# A nanobody against an Hpt domain-containing protein

The starting design is a nanobody that sits against a mostly helical surface of an Hpt domain-containing protein from Novosphingopyxis. All structures and outcomes here are computed, not measured: each effect reflects how a structure prediction model rates the interface.

Target sequence: MSFLDKGEPALAVPLLDAEQTEQLLQTTGFEAFSGFMAGFVGELENRPAIIAEQWTLGDHAAARASAHYLKGPALTIGAARIAALCESIERGDEDRSQRLIGLLQEAAEETGRAVRALIAL

Starting nanobody: QVQLVESGGGVVQPGRSLRLSCAASGSTSGLINMGWYRQAPGKQRELVASIFIFSSRTNYADSVKGRFTISRDNSKNTMYLQMNSLKPEDTAVYYCYAQDLRSFLLGGPEENNYWGQGTQVTVSS

In silico complex, binder last:
């Protein structure tokens, strides 16, 4: 975590909520669980970049809506840091949003590696 | 939450075979990995073999490859270790273990696994 990230509450949240992620496996069985993980990896490949582009082009309302869209699946699979960052982007002021979007891209890379391991169980 | 019961240990001569069993009961739906550790007197506990429950991928210690086979009967929630061509250096207490997804995600060390009480295997003339 870089020194420029100090004070951001979402960074204190773990990448994955282990209890939530395990509960999903127990509830859905492995085939469905693996499908949720694969679908989420797909979202992580695209959605953070879409959010960043919408923000850069000045369509801040679209960027917030895209963050809201990503938050749902993140909560479902237990991707707690991504969910927290999406919440902050959705509800944050414009002064923080560019930094939060950068943090989301970093979290997406880290979370993606962890989630890909869950597909291969 | 999860209880593991080993069986099948004993005393055998070198070159003979044994089959260990580990029956799992309780809240088993979150388990993703099972396997065997062994500990010889005065030595650290070492991984012998493991199997991923969903993929059936297996791992073996180099010292047992080609001689030991881990398998699992999903219908009975039981794991087996077939030990062929036993050697005196295989003498140890063998412990069944199981790992749930939570422990896997946290990078959990051995203390977060479920453990059986162990079964003694002795290979001697």

Numbering runs sequentially along each chain, without an antibody scheme. The nanobody's CDR3 covers target residues A18, T21, E22, L25 and F33 and reaches across to L118 and L121. CDR2 rests on the target's L25 and F30 and joins CDR1 around the target's C-terminal residue, L121. Each candidate makes one substitution in the running best, initially this starting nanobody.

## CDR2 and the far end of CDR3

The first candidate changes F to L at position 54, in CDR2, and computed binding goes down sharply. The phenylalanine lies against target L25 and F30; with leucine, the model cannot place the nanobody reliably. Leucine is still hydrophobic, so this patch probably needs the reach or flat face of the phenyl ring.

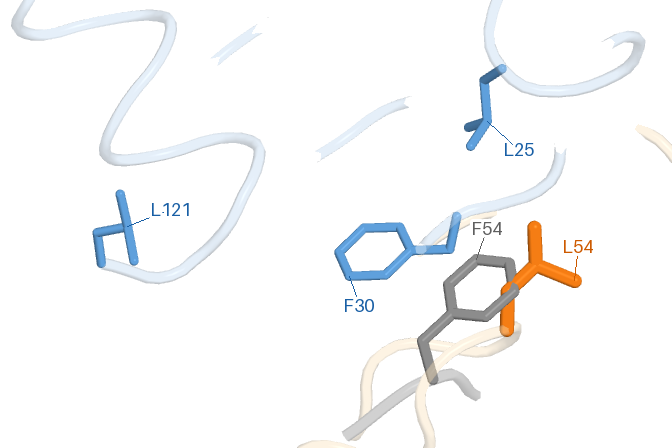
F to L at position 54, with the old side chain in gray, the new one in orange, and target L25, F30 and L121 in blue. Here and below, any dashes link polar atoms that lie close in one sampled model; the text counts only contacts that most of the models share.

With L to R at position 106, in CDR3, the modelled interaction gets much weaker. The leucine touches target A18, while the arginine variant has no dependable binding geometry. An alanine methyl offers nothing to a charged group, which may explain the loss.

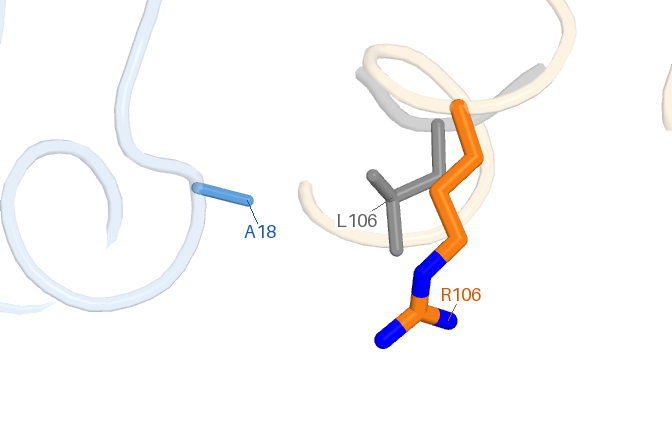
L to R at position 106, beside target A18.

Back in CDR2, S to F at position 55 is predicted to destabilize the complex severely. The serine hydrogen-bonds to the backbone of target L121 through both its own backbone and its side chain. Phenylalanine removes the hydroxyl and may be too bulky for so close an approach, though the resulting structure is too uncertain to confirm that.

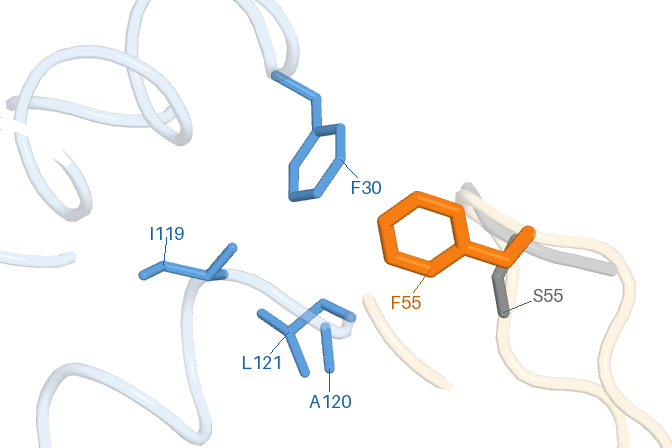
S to F at position 55, overlaid on the earlier pose with target F30, I119, A120 and L121.

At the same site, S to P at position 55 sends computed binding far down, and no convincing complex emerges. Proline has neither a hydroxyl nor a backbone NH. Both replacements are consistent with a need for serine's hydrogen bonds to the end of the target chain.

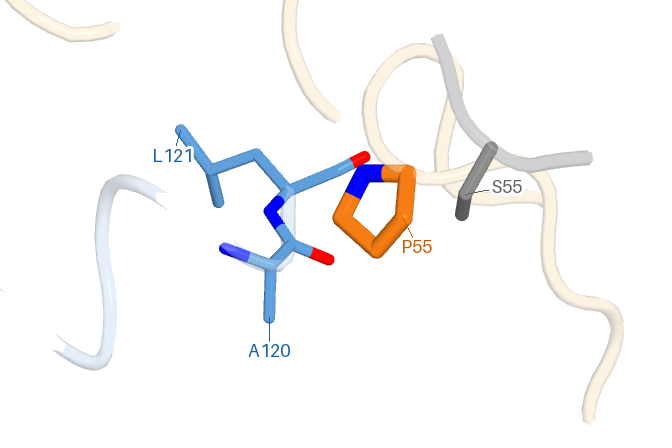
S to P at position 55, overlaid on the earlier pose with target A120 and L121.

Changing G to P at position 108, in CDR3, makes the modelled interaction much weaker. The glycine has no consistent contact with the target and the variant's placement is uncertain, so contacts do not explain this. The loop may need a backbone shape that proline cannot adopt.

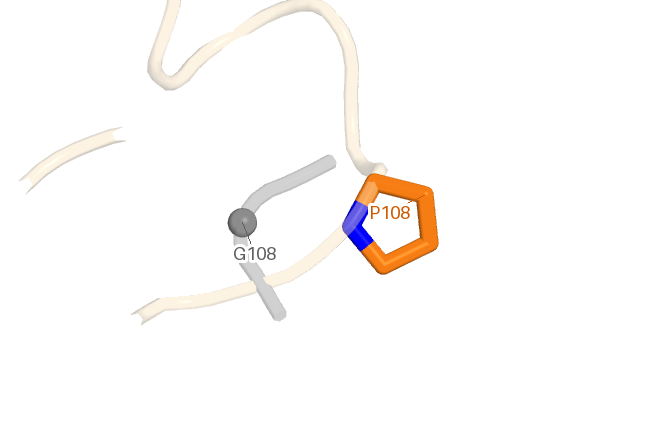
G to P at position 108, overlaid on the earlier pose, with no target residue near enough to draw.

## The middle of CDR3

Computed binding drops steeply with L to F at position 101. The leucine nestles among target T21, E22, L25 and F33, and its backbone hydrogen-bonds to E22. With phenylalanine there is no trustworthy arrangement, perhaps because a rigid ring cannot fit so enclosed a site.

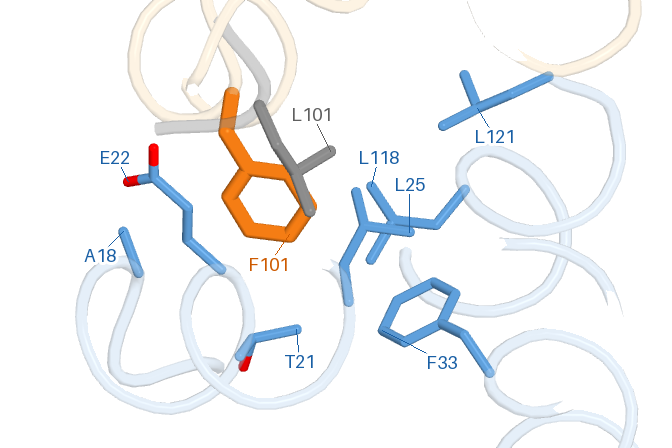
L to F at position 101, among target residues including T21, E22, L25 and F33.

Substituting F to Y at position 104 is predicted to stabilize the complex greatly, and this candidate becomes the running best. Phenylalanine touches target L118 and L121, whereas tyrosine keeps only L118. The nanobody's R57 also loses its hydrogen bond to the backbone of target A120, and its L105 loses contact with target L118. These losses do not explain the gain. Possibly the hydroxyl suits a partly exposed position while the ring keeps its hydrophobic role.

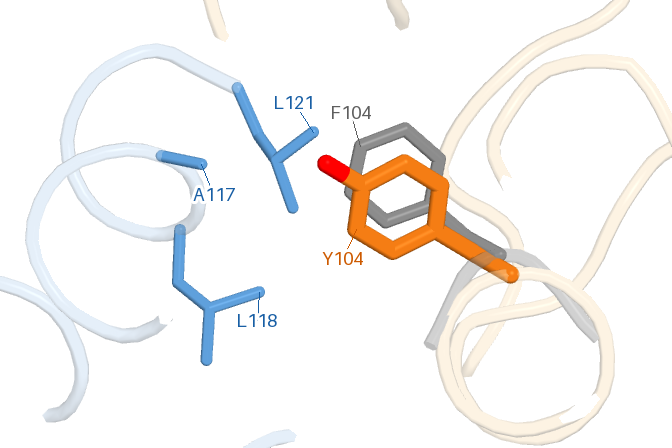
F to Y at position 104, beside target A117, L118 and L121.

## CDR2 and CDR1

With Y104 carried forward, I to R at position 53 makes the modelled interaction weaker. The isoleucine has no persistent target contact, while arginine reaches target F30. Next door, the nanobody's F54 trades target L25 for F33, L118 and I119, and its I32 comes off target L121. The new contacts apparently do not make up for the packing they displace.

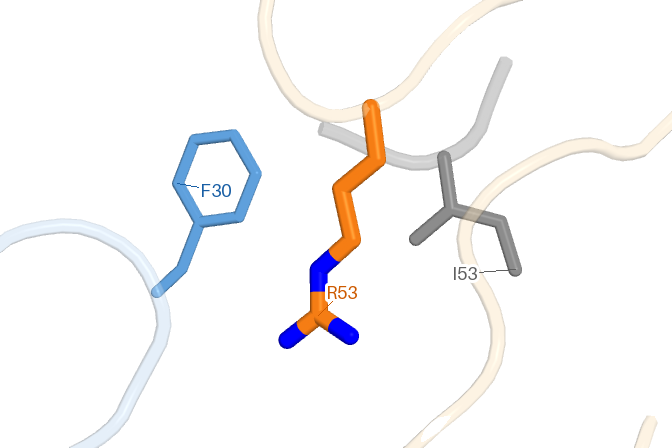
I to R at position 53, near target F30.

The substitution F to L at position 54 comes up again, now alongside Y104, and computed binding goes far down. The ring's contacts with target L25 and F30 give way to an unreliable placement. The tyrosine in CDR3 evidently cannot compensate for this change in CDR2.

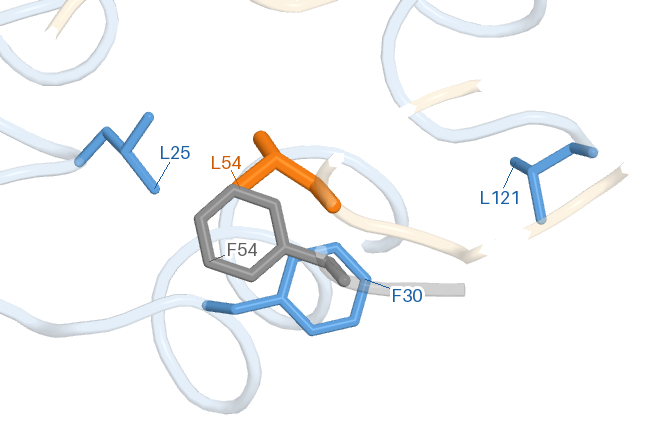
F to L at position 54, with target L25, F30 and L121.

In CDR1, I to F at position 32 is predicted to destabilize the complex badly. The isoleucine rests on target L121, and the variant finds no credible position on the target. Since the nanobody's F52 and S55 also gather around L121, there may be no room for another ring.

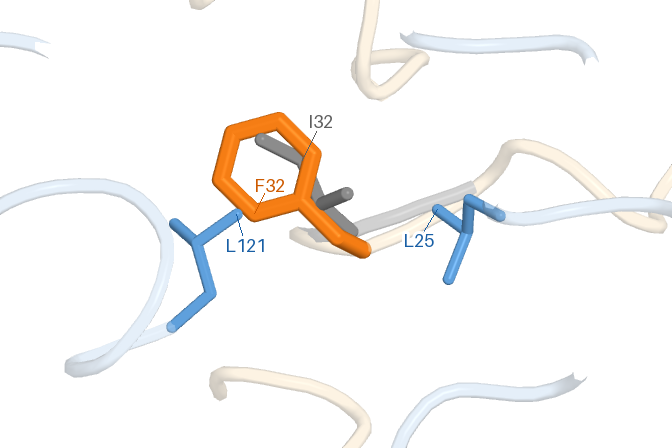
I to F at position 32, overlaid on the earlier pose with target L25 and L121.

Changing S to L at position 29 leaves computed binding essentially unchanged. The serine only grazes target L25 and Q26. Leucine settles against Q26, and the nanobody's R57 regains its hydrogen bond to target A120. Hydrophobic contact with a polar residue at the rim probably adds little, and the running best keeps its serine.

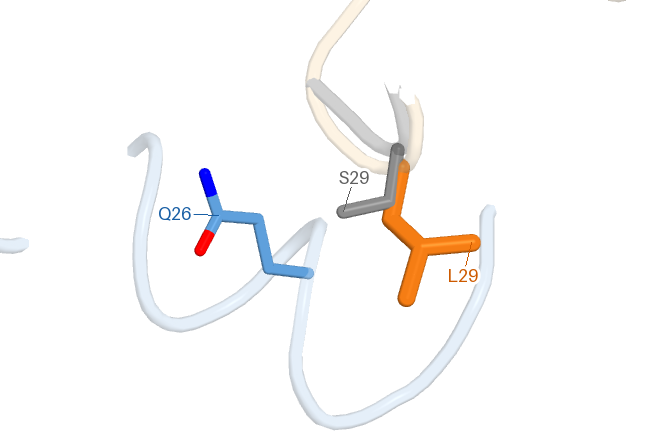
S to L at position 29, beside target Q26.

## Along the target surface from A18 to F30

The modelled interaction gets far weaker with R to N at position 102, in CDR3. In the running best, arginine lies along target E22, forming both a salt bridge and a backbone hydrogen bond with it. The variant cannot be positioned with any certainty. Asparagine is short and neutral, so lost charge and reach are the likely causes.

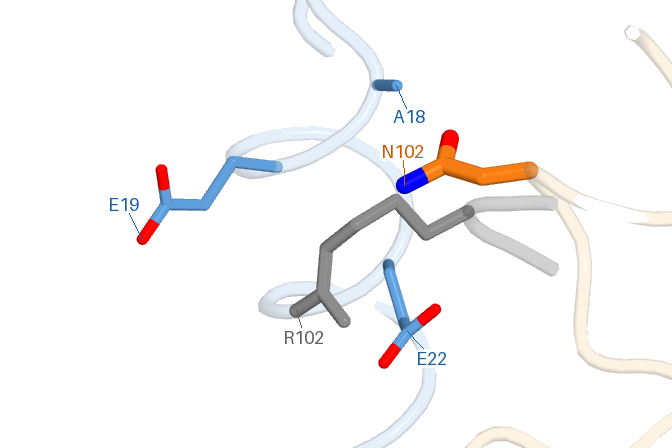
R to N at position 102, overlaid on the earlier pose with target A18, E19 and E22.

One residue back, L to Y at position 101 takes computed binding down heavily. Leucine's fit among target T21, E22, L25 and F33 is replaced by no well-defined complex. Tyrosine fares as phenylalanine does here, which points to the ring's size or shape more than to the hydroxyl.

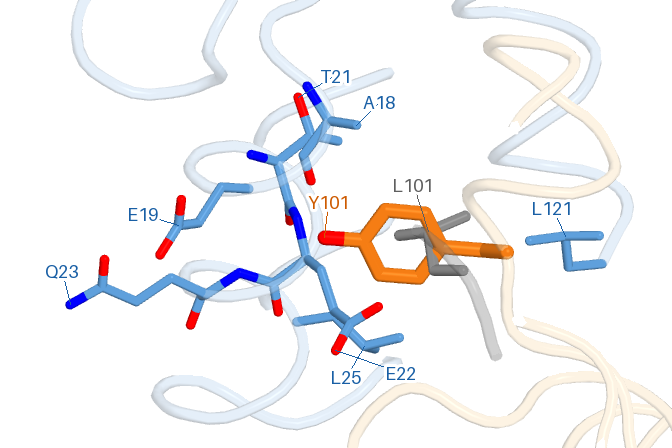
L to Y at position 101, overlaid on the earlier pose with target residues including T21, E22 and L25.

In CDR2, F to Y at position 54 is predicted to destabilize the complex substantially. Tyrosine keeps target F30 but loses L25, while target L121 loses the nanobody's I32 and picks up its Y104. A hydroxyl is probably costly in this nonpolar patch. The same substitution helps at position 104, so its value seems to depend on the ring's surroundings.

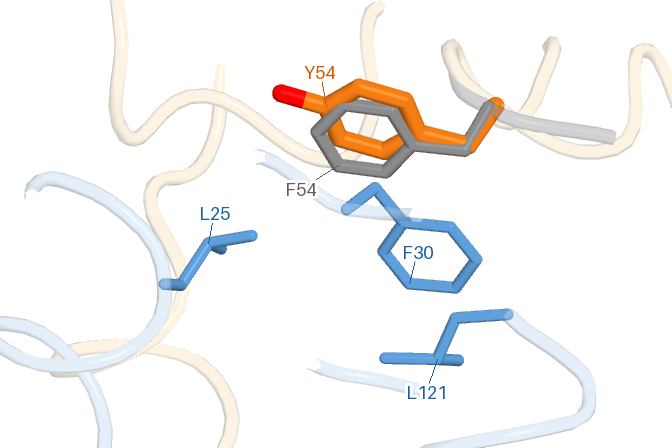
F to Y at position 54, with target L25, F30 and L121.

With L to W at position 105, in CDR3, computed binding falls a long way. The leucine sits on target A18 and T21, and the tryptophan variant has no reliable orientation. Those small side chains presumably let the loop come close to the helix, leaving little space for an indole.

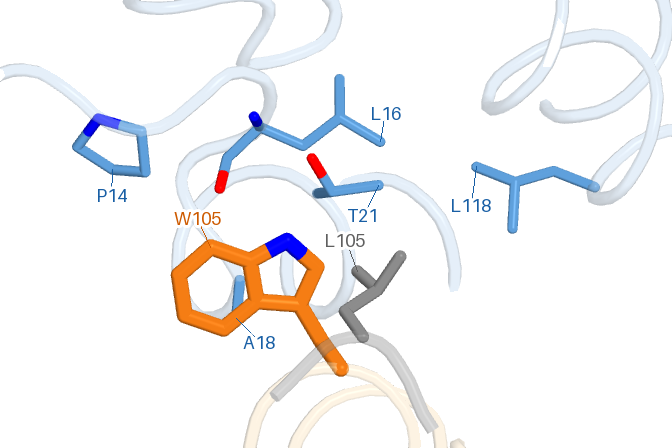
L to W at position 105, overlaid on the earlier pose with target P14, L16, A18, T21 and L118.

With L to I at position 105, the modelled interaction gets stronger, and this candidate becomes the running best. Isoleucine keeps target A18 and T21 and adds L16. Elsewhere, the nanobody's R57 recovers its hydrogen bond to the backbone of target A120, and its Y104 reaches target L121. Moving the branch point without adding volume appears to seat the loop better.

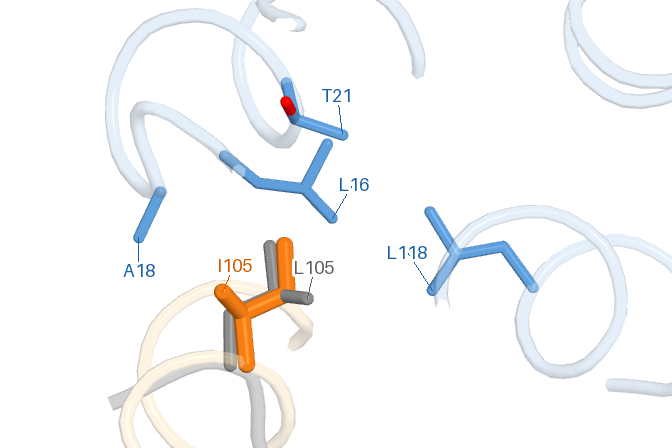
L to I at position 105, with target L16, A18, T21 and L118.

## The whole interface

The best design overall carries F to Y at position 104 and L to I at position 105. Its interface is confidently predicted, and its computed binding is far above that of the starting nanobody.

Final nanobody: QVQLVESGGGVVQPGRSLRLSCAASGSTSGLINMGWYRQAPGKQRELVASIFIFSSRTNYADSVKGRFTISRDNSKNTMYLQMNSLKPEDTAVYYCYAQDLRSYILGGPEENNYWGQGTQVTVSS

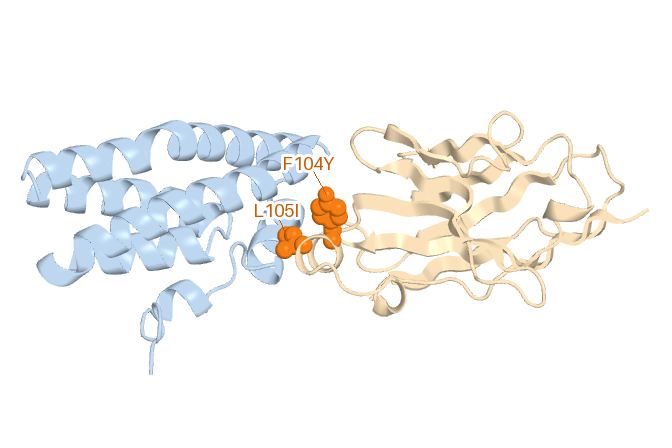
The final complex, with the target in pale blue, the nanobody in pale orange, and the substituted side chains Y104 and I105 as orange spheres.

The predictions favor a closely fitted, largely hydrophobic binder surface with a few polar anchors. In CDR3, that means leucine at 101 among target T21, E22, L25 and F33, tyrosine at 104 over L118 and L121, isoleucine at 105 against L16, A18 and T21, and leucine at 106 on A18. Position 102 favors a long, positive side chain near the target's glutamates; in the final design its arginine forms a salt bridge with E19 and keeps the backbone hydrogen bond to E22.

In the other loops, the predictions favor phenylalanine at 54 on target L25 and F30, isoleucine at 32 against L121, and serine at 55 to hydrogen-bond with that residue's backbone. The nanobody's F52 and R57 also meet this end of the target, but no candidate tests them. Position 29 accepts serine or leucine about equally.

The predictions argue against aromatic bulk at 32, 55, 101 and 105, a smaller or more polar side chain at 54, asparagine at 102, arginine at 53 or 106, and proline at 55 or 108. The modelled gains come from conservative substitutions at 104 and 105, though similarly modest changes at 54 are very costly.